Designing a nanobody against a putative zinc ribbon protein

The target was a putative zinc ribbon domain-containing protein from unclassified candidate division Zixibacteria, possibly a single domain of it.

Target sequence: MPTSICKACARLMKEKEDFPRGNFDSDYCASCVDHKGNLKPRDIIRVNMIRYRVNNTGVSEEEAAEIVDNLMRSLPAWNKPKTPTT

Starting nanobody: QVQLVETGGGLVQAGGSLRLSCVASGGLSSNLFVGWFRQAPGKERDFVAGIRIAFGMTYYQDSVKGRFTISRDNAKNTVYLQMNSLKPEDTAVYYCKAINLAKSSRDPDAGVWGRGTLVTVSS

Backbone model:
């Protein structure tokens, strides 16, 4: 089984169910794409990540949001390089 | 392209400890995720532990949580796996893998494997 890291939420992708529609070449996990295979809006992914941390660690929503915002800024989906000219 | 060399394997009694090292000769770039995987005879290569070099975010398979610790030393371009409270079921060849998260998963250069180091845990 391939193993990777979701480039939108940093989730470990190590099971078949972690990959959208069985696509082991996906840059994103099944939770971060919609039914058409498109990356969900950043705010949707952010809310889901915050809820997960609150539910699993018991930290406040505000504390979870700070952690999630810092994490997302480091990920390729949201940390896009400047577009070069020509 | 980063190249990986694992060291630190050997024979150890159950309950013992070992520290594995993965040296990244091309550098331990902040774009890397570095993971340890293991393969017992007749089994698939399974994830053990991993670290995002940026922020040092760590990941553990449930069976090793509390016993294994992954860490890094950026100055030495090295990722470590500290394995404590070893059990006979931890016996495997341990491989280091580096994934360049800045590259597409379809890019054949996105990931690279080391050659592996054998860990044997006797009862």
């Amino acid at each position: 089984m391939p193993t990777s890291i979701c480039k939108a939420c940093a989730r470990l992708m190590k099971e078949k169910e972690d990959f959208p529609r069985g696509n082991f070449d996906s840059d994103y996990c099944a939770s971060c794409v919609d039914h058409k295979g498109n990356l969900k809006p950043r705010d949707i992914i952010r809310v889901n990540m915050i809820r997960y941390r609150v539910n699993n660690t018991g930290v406040s929503e505000e504390e979870a949001a700070e952690i999630v915002d810092n994490l997302m800024r480091s990920l390729p989906a949201w940390n896009k390089p400047k577009t070069p000219t020509t | 392209q980063v190249q990986l060399v694992e060291t630190g394997g050997g024979l150890v009694q159950a309950g013992g400890s070992l520290r594995l090292s993965c040296v990244a000769s091309g550098g331990l770039s902040s774009n890397l995720f570095v993971g340890w995987f293991r393969q017992a005879p007749g089994k698939e290569r399974d994830f053990v532990a991993g670290i995002r070099i940026a922020f040092g975010m760590t990941y553990y398979q449930d069976s090793v949580k509390g016993r294994f610790t992954i860490s890094r030393d950026n100055a030495k371009n090295t990722v470590y796996l500290q394995m404590n409270s070893l059990k006979p079921e931890d016996t495997a060849v341990y491989y280091c893998k580096a994934i360049n998260l800045a590259k597409s998963s379809r890019d054949p250069d996105a990931g690279v494997w080391g050659r592996g180091t054998l860990v044997t845990v006797s009862s």

All structures and binding outcomes here were predicted from models of the two proteins together, and none was measured.

The first step changed the binder's serine 29 to lysine and serine 105 to isoleucine (numbering runs sequentially along each chain). Ser29, in CDR1, had no stable partner, while Ser105, in CDR3, lay against target Asp25 and hydrogen-bonded to Asp27. After these mutations, the binder was predicted to hold the target more loosely than the starting design, which remained the baseline. No reliable pose emerged, so the cause was uncertain, though isoleucine cannot make serine's side-chain hydrogen bond.

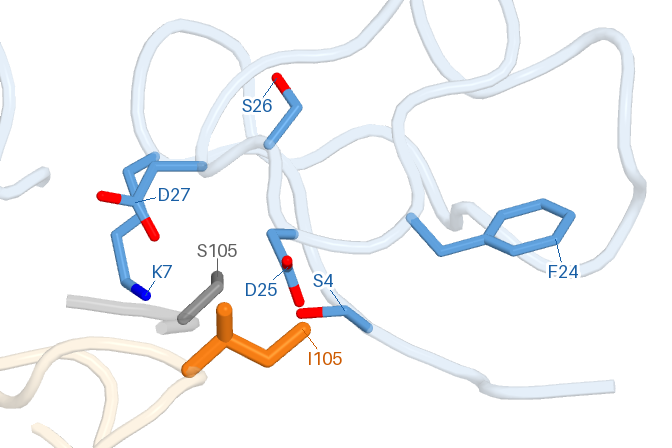
Serine 105 to isoleucine near target Asp25 and Asp27, with the old side chain gray, the new one orange and target residues blue. In every panel, a dashed line is a polar contact in that particular model; the text counts only contacts that most of the models share.

The next step changed phenylalanine 55 to leucine and methionine 57 to glycine, both in CDR2. Phe55 had rested on target Ser74, and Met57 on Ala10 and Leu71. Introducing the pair brought a steep decline in predicted binding. The model could not place the binder with confidence, perhaps because glycine left nothing to cover Leu71.

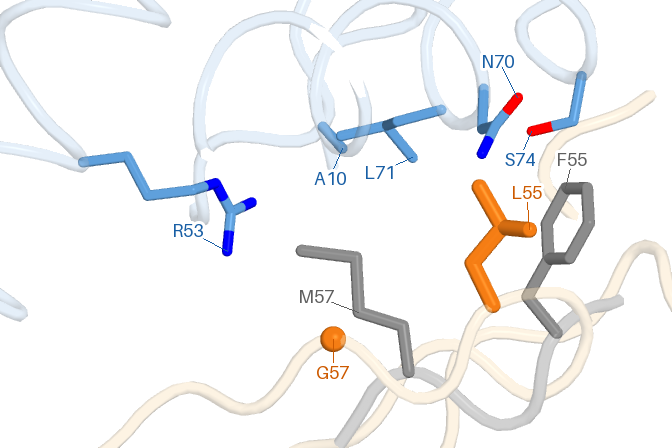
Phenylalanine 55 to leucine and methionine 57 to glycine, with target Ala10, Leu71 and Ser74.

Phenylalanine 55 was then changed to valine, alongside alanine 102 to arginine in CDR3. Unlike Phe55, with its contact to target Ser74, Ala102 had no consistent partner. Predicted affinity stood above the baseline's, and both mutations were carried forward. Val55 only grazed Ser74, but Arg102 reached target Pro76 and hydrogen-bonded to the backbone of Asn79. Binder Arg52 also gained contact with target Leu75, and Ser105 a hydrogen bond to the Ser26 backbone. Arginine's reach plausibly helped, although neither mutation was tested alone.

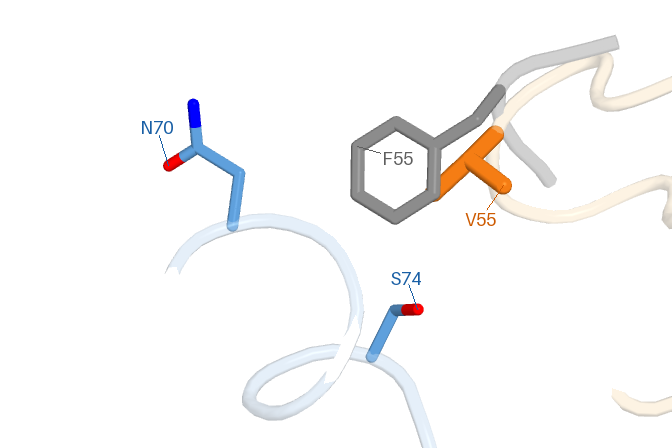
Phenylalanine 55 to valine beside target Asn70 and Ser74.

A step within CDR3 changed leucine 101 to valine, lysine 103 to alanine, serine 105 to asparagine and arginine 106 to lysine. Leu101 had brushed target Ile5, Lys7 and Pro76, and the backbone of Lys103 had bonded to Lys7. Ser105 had engaged target Asp25 through Asp27, and Arg106 had leaned on Asp25. With these in place, the binder was predicted to underperform the baseline by a wide margin. No dependable pose was found, and changing so much at once may have disturbed the loop's shape.

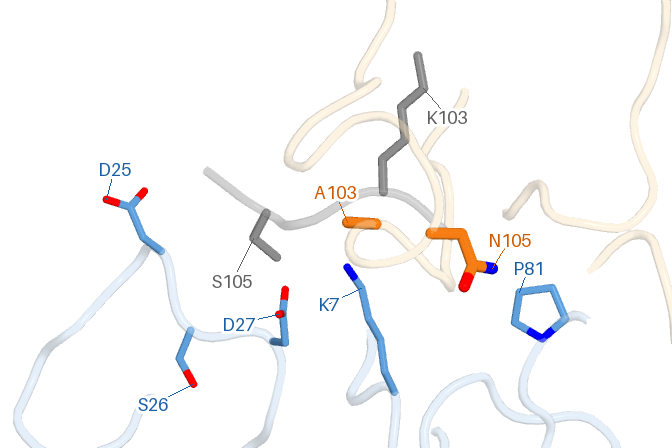
Serine 105 to asparagine and lysine 103 to alanine, overlaid on the baseline pose near target Lys7, Asp25 and Asp27.

Next came phenylalanine 33 to asparagine in CDR1 and lysine 97 to proline at the base of CDR3. Phe33 had covered target Ile5, and Lys97 had lightly touched Thr3. What this variant did to predicted binding was reduce it sharply. Its placement was uncertain. Asparagine is a poor partner for a hydrophobic isoleucine, and proline restricts the backbone, so either could have been responsible.

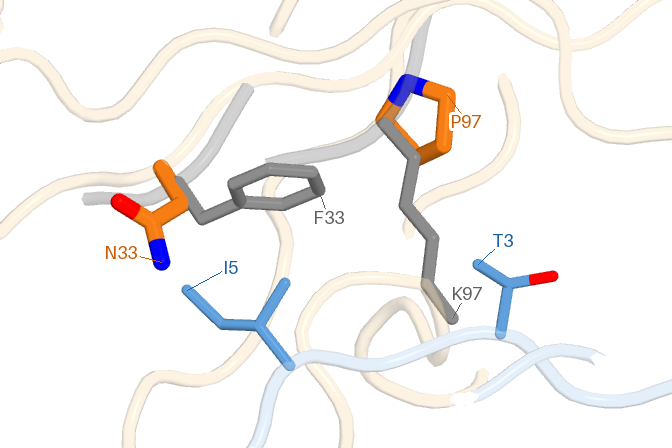
Phenylalanine 33 to asparagine and lysine 97 to proline, overlaid on the baseline pose near target Thr3 and Ile5.

Another step changed tyrosine 59 to phenylalanine in CDR2 and serine 105 to aspartate. Tyr59 had lain across target Ile5 and Leu12 while hydrogen-bonding to the backbone of Ala10, and Ser105 had sat by Asp25 and Asp27. Afterward, the modelled binder held on far more loosely than the baseline, with no trustworthy pose. Phenylalanine lacks tyrosine's hydrogen-bonding hydroxyl, and Asp105 would have brought negative charge toward an already acidic loop.

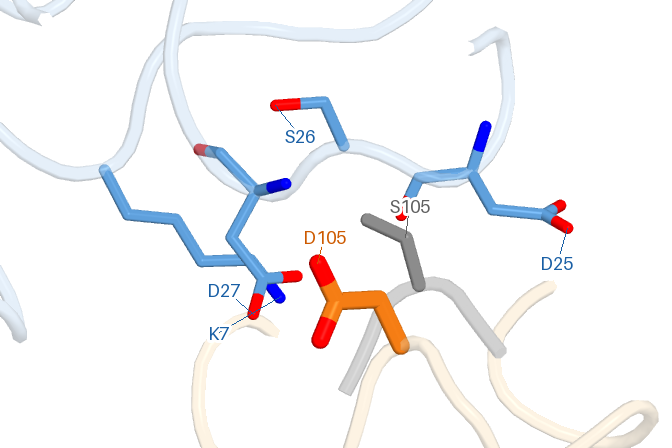
Serine 105 to aspartate, overlaid on the baseline pose near target Asp25 and Asp27.

The following step combined phenylalanine 33 to tyrosine, isoleucine 99 to tyrosine, leucine 101 to histidine and arginine 102 to serine. Phe33 had contacted target Ile5, Ile99 had skimmed Thr3 and Ser4, Leu101 had skimmed Ile5, Lys7 and Pro76, and Arg102 had held Pro76 and Asn79. The result was a large decline in computed binding. The model settled on no clear arrangement. Added bulk and polarity around Ile5 may have fitted badly, and serine was probably too short to reach Asn79.

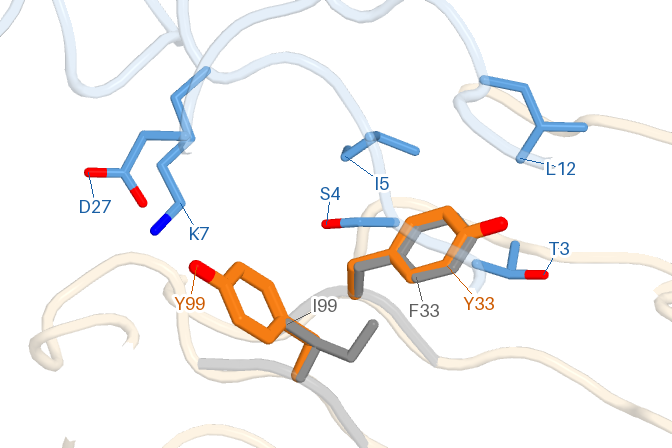
Phenylalanine 33 to tyrosine and isoleucine 99 to tyrosine, overlaid on the baseline pose near target Thr3, Ser4 and Ile5.

Arginine 52 to glycine in CDR2 was then tried with tyrosine 59 to histidine, arginine 102 to methionine and serine 104 to threonine. Arg52 had hydrogen-bonded to target Ser74 and touched Leu75. Tyr59 had engaged target Ile5, Ala10 and Leu12, Arg102 had met Pro76 and Asn79, and Ser104 had lain at the edge of Lys7 and Asp27. Expected affinity fell far below the baseline's. No convincing complex formed, possibly because several anchoring side chains were lost together.

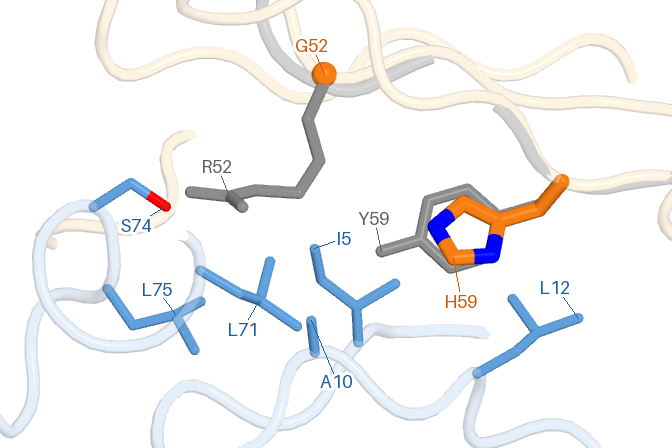
Tyrosine 59 to histidine and arginine 52 to glycine, overlaid on the baseline pose near target Ile5, Ala10, Leu12 and Ser74.

The next step changed arginine 52 to leucine and arginine 106 to serine. Arg52 had bonded to both the side chain and backbone of target Ser74 and touched Leu75, while Arg106 had rested on Asp25. With these in place, the binder was predicted to outperform the baseline greatly, and it became the new baseline. Leu52 lightly touched target Ala10, Leu71 and Leu75, Ser106 kept the Asp25 contact, and Leu101 settled onto Pro76. Met57 lost target Ala10, and Ser105 its bond to Ser26. These contacts did not readily explain so large a gain, but leucine may have suited the hydrophobic surroundings better than a charged arginine.

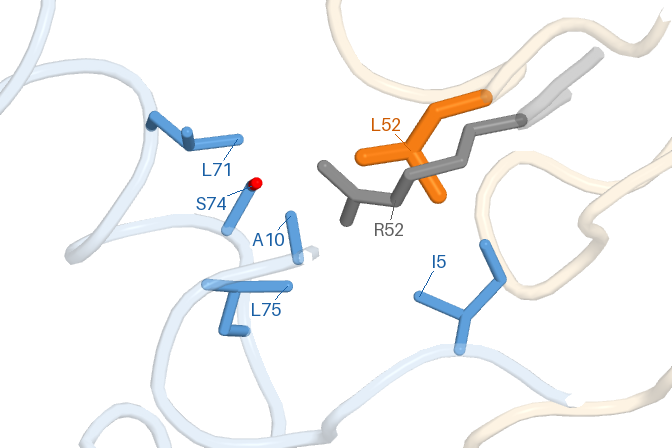
Arginine 52 to leucine among target Ile5, Ala10, Leu71, Ser74 and Leu75.

Then came tyrosine 59 to leucine, leucine 101 to glutamate, arginine 102 to serine and serine 104 to lysine. Tyr59 had held target Ile5, Ala10 and Leu12, Leu101 had lain on Pro76, Arg102 had bonded to Asn79, and Ser104 had brushed Lys7 and Asp27. The variant's effect on predicted binding was to reduce it greatly. The pose was unresolved. Losing the tyrosine or putting a charge against Pro76 could each have been costly.

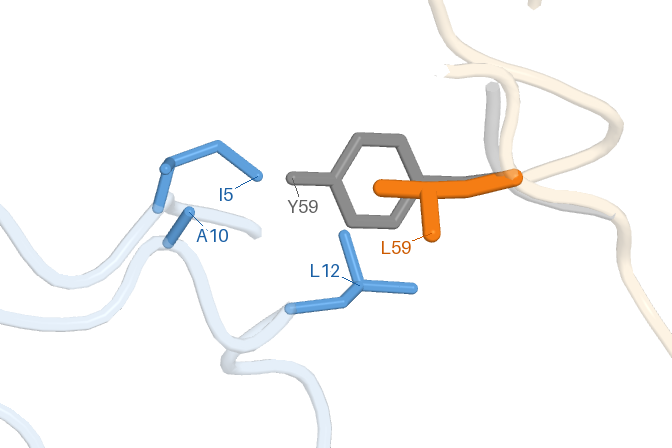
Tyrosine 59 to leucine, overlaid on the baseline pose near target Ile5, Ala10 and Leu12.

A further step changed alanine 54 to phenylalanine in CDR2, tyrosine 59 to serine, arginine 102 to alanine and serine 105 to proline. Ala54 had just reached target Ser74, Tyr59 and Arg102 had made the contacts described above, and Ser105 had touched Asp25 and bonded to Asp27 through both backbone and side chain. After these mutations, the predicted grip was much looser than the baseline's. No pose was reliable. Serine was probably too small to replace the tyrosine ring, and proline has no backbone NH to donate a hydrogen bond.

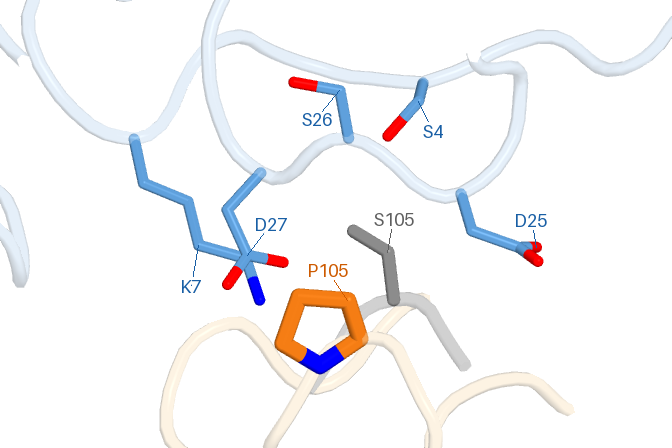
Serine 105 to proline, overlaid on the baseline pose near target Asp25, Ser26 and Asp27.

Tyrosine 59 to glutamate was next paired with asparagine 100 to arginine in CDR3. Tyr59 had covered target Ile5 and Leu12 and bonded to Ala10, whereas Asn100 had no lasting contact. Introducing them gave a steep drop in modelled binding. The binder could not be positioned confidently, plausibly because a carboxylate was ill suited to that hydrophobic patch.

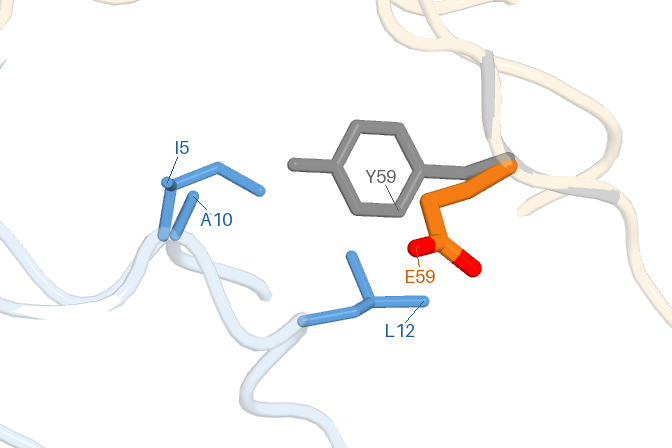
Tyrosine 59 to glutamate, overlaid on the baseline pose near target Ile5, Ala10 and Leu12.

The next step changed leucine 101 to tyrosine and arginine 102 to methionine. Leu101 had rested on target Pro76, and Arg102 had bonded to the Asn79 backbone. Predicted affinity stood far below that of the baseline. Both new side chains lay against Pro76, but the Asn79 bond was gone and binder Ser105 lost its contact with target Asp25. Hydrophobic contact with Pro76 apparently was not enough, though the mutations' separate effects were unknown.

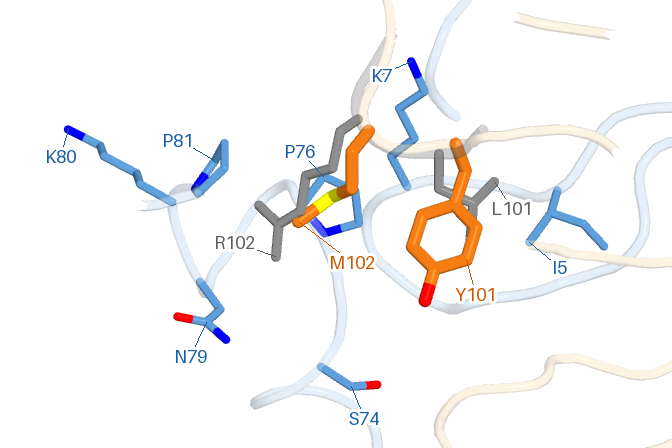
Arginine 102 to methionine and leucine 101 to tyrosine near target Pro76 and Asn79.

Serine 29 to lysine and serine 105 to isoleucine were then tried again, now with lysine 103 to isoleucine and aspartate 107 to serine. Ser29 and Asp107 had no regular partners, Lys103 had bonded through its backbone to target Lys7, and Ser105 had engaged Asp25 and Asp27. With these in place, the binder was predicted to outperform the baseline, and all four were kept.

Ile105 spread across target Pro2, Asp25, Ser26 and Asp27, retaining the backbone bond to Asp27. Ile103 preserved the bond to Lys7, while Lys29 and Ser107 found no steady partners. Binder Phe47 gained contact with target Lys14, Leu52 with Ile5, and Ile99 with Ser4. Isoleucine's broader coverage may have helped, but the same mutations at 29 and 105 had lowered predicted binding in the first step, so any benefit seemingly depended on the other changes.

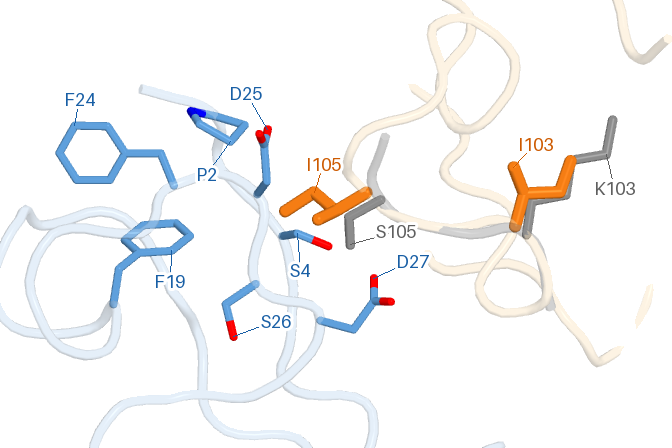
Serine 105 to isoleucine and lysine 103 to isoleucine near target Pro2, Asp25, Ser26 and Asp27.

The following step changed leucine 52 back to arginine and isoleucine 105 to phenylalanine. Leu52 had touched target Ile5, and Ile105 had covered Pro2 and Asp25 through Asp27. What this did to computed binding was reduce it heavily. The binder adopted a different pose, with its Arg52 forming a salt bridge to target Glu63 and its Phe105 lying on target Tyr52 and Arg53. Arginine had fitted the original pose earlier, so the phenylalanine, or the combination, may have caused the move.

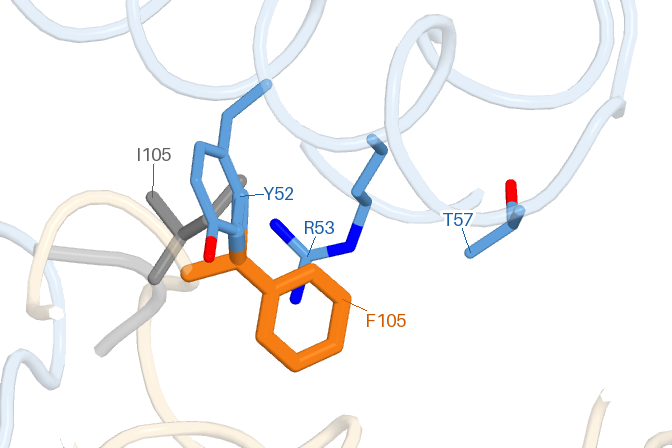
Isoleucine 105 to phenylalanine, with the earlier binder overlaid on the variant's pose near target Tyr52, Arg53 and Thr57.

Leucine 101 to glutamine was then combined with serine 104 to phenylalanine. Leu101 had contacted target Ile5 and Pro76 and bonded through its backbone to Lys7, while Ser104 had only grazed Lys7 and Asp27. Afterward, the binder was expected to hold on far more loosely than the baseline. No credible pose was obtained. Glutamine may have been too polar for leucine's site, or phenylalanine too bulky for serine's.

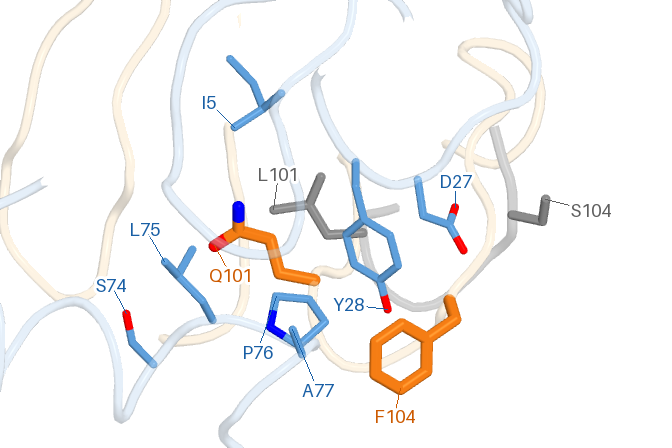
Leucine 101 to glutamine and serine 104 to phenylalanine near target Ile5, Asp27 and Pro76.

Another step changed tyrosine 59 to leucine and serine 106 to histidine. Tyr59 had kept its hold on target Ile5, Ala10 and Leu12, and Ser106 had touched Asp25. Introducing them produced a large decline in predicted binding, again without a dependable pose. Leucine is hydrophobic but offers neither a ring nor a hydroxyl, a possible explanation, although the histidine could also have contributed.

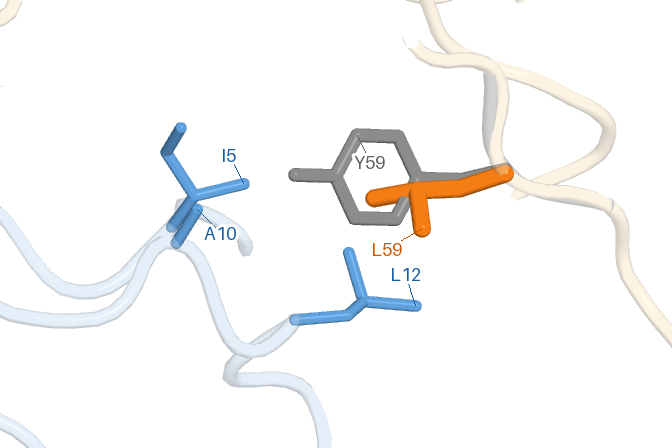
Tyrosine 59 to leucine, overlaid on the baseline pose near target Ile5, Ala10 and Leu12.

The best design overall carried Lys29, Leu52, Val55, Arg102, Ile103, Ile105, Ser106 and Ser107. It was predicted to bind far better than the starting nanobody, with a confidently modelled interface.

Final sequence: QVQLVETGGGLVQAGGSLRLSCVASGGLKSNLFVGWFRQAPGKERDFVAGILIAVGMTYYQDSVKGRFTISRDNAKNTVYLQMNSLKPEDTAVYYCKAINLRISISSPDAGVWGRGTLVTVSS

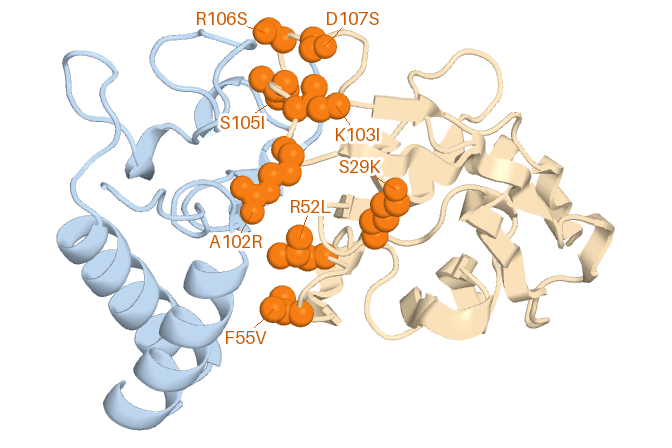
The whole final complex, with the target pale blue, the binder pale orange and side chains that differ from the start as orange spheres.

The predictions favored hydrophobic cover for target Ile5 and Leu12, supplied by binder Phe33, Leu52, Tyr59, Leu101 and the framework's Phe47. Around these, binder Phe37 met target Thr3, Ile99 met Ser4, and Met57 met Leu71. Tyrosine appeared especially suited to position 59, where it both covered that patch and bonded to the Ala10 backbone. Every variant replacing it fared much worse in the models, though always with other mutations present.

In CDR3, the predictions favored leucine at 101 against target Pro76, and a long hydrogen-bond donor, arginine, at 102 to reach Asn79. They also favored preserving the backbone bonds from binder 101 and 103 to target Lys7, and from 105 to Asp27. Serine suited 104 and 106, and isoleucine suited 105 in the final background. They argued against polar or charged replacements around target Ile5 and Pro76, glycine at binder 52 or 57, proline at 97 or 105, and aspartate or phenylalanine at 105, bearing in mind that no mutation was tested alone.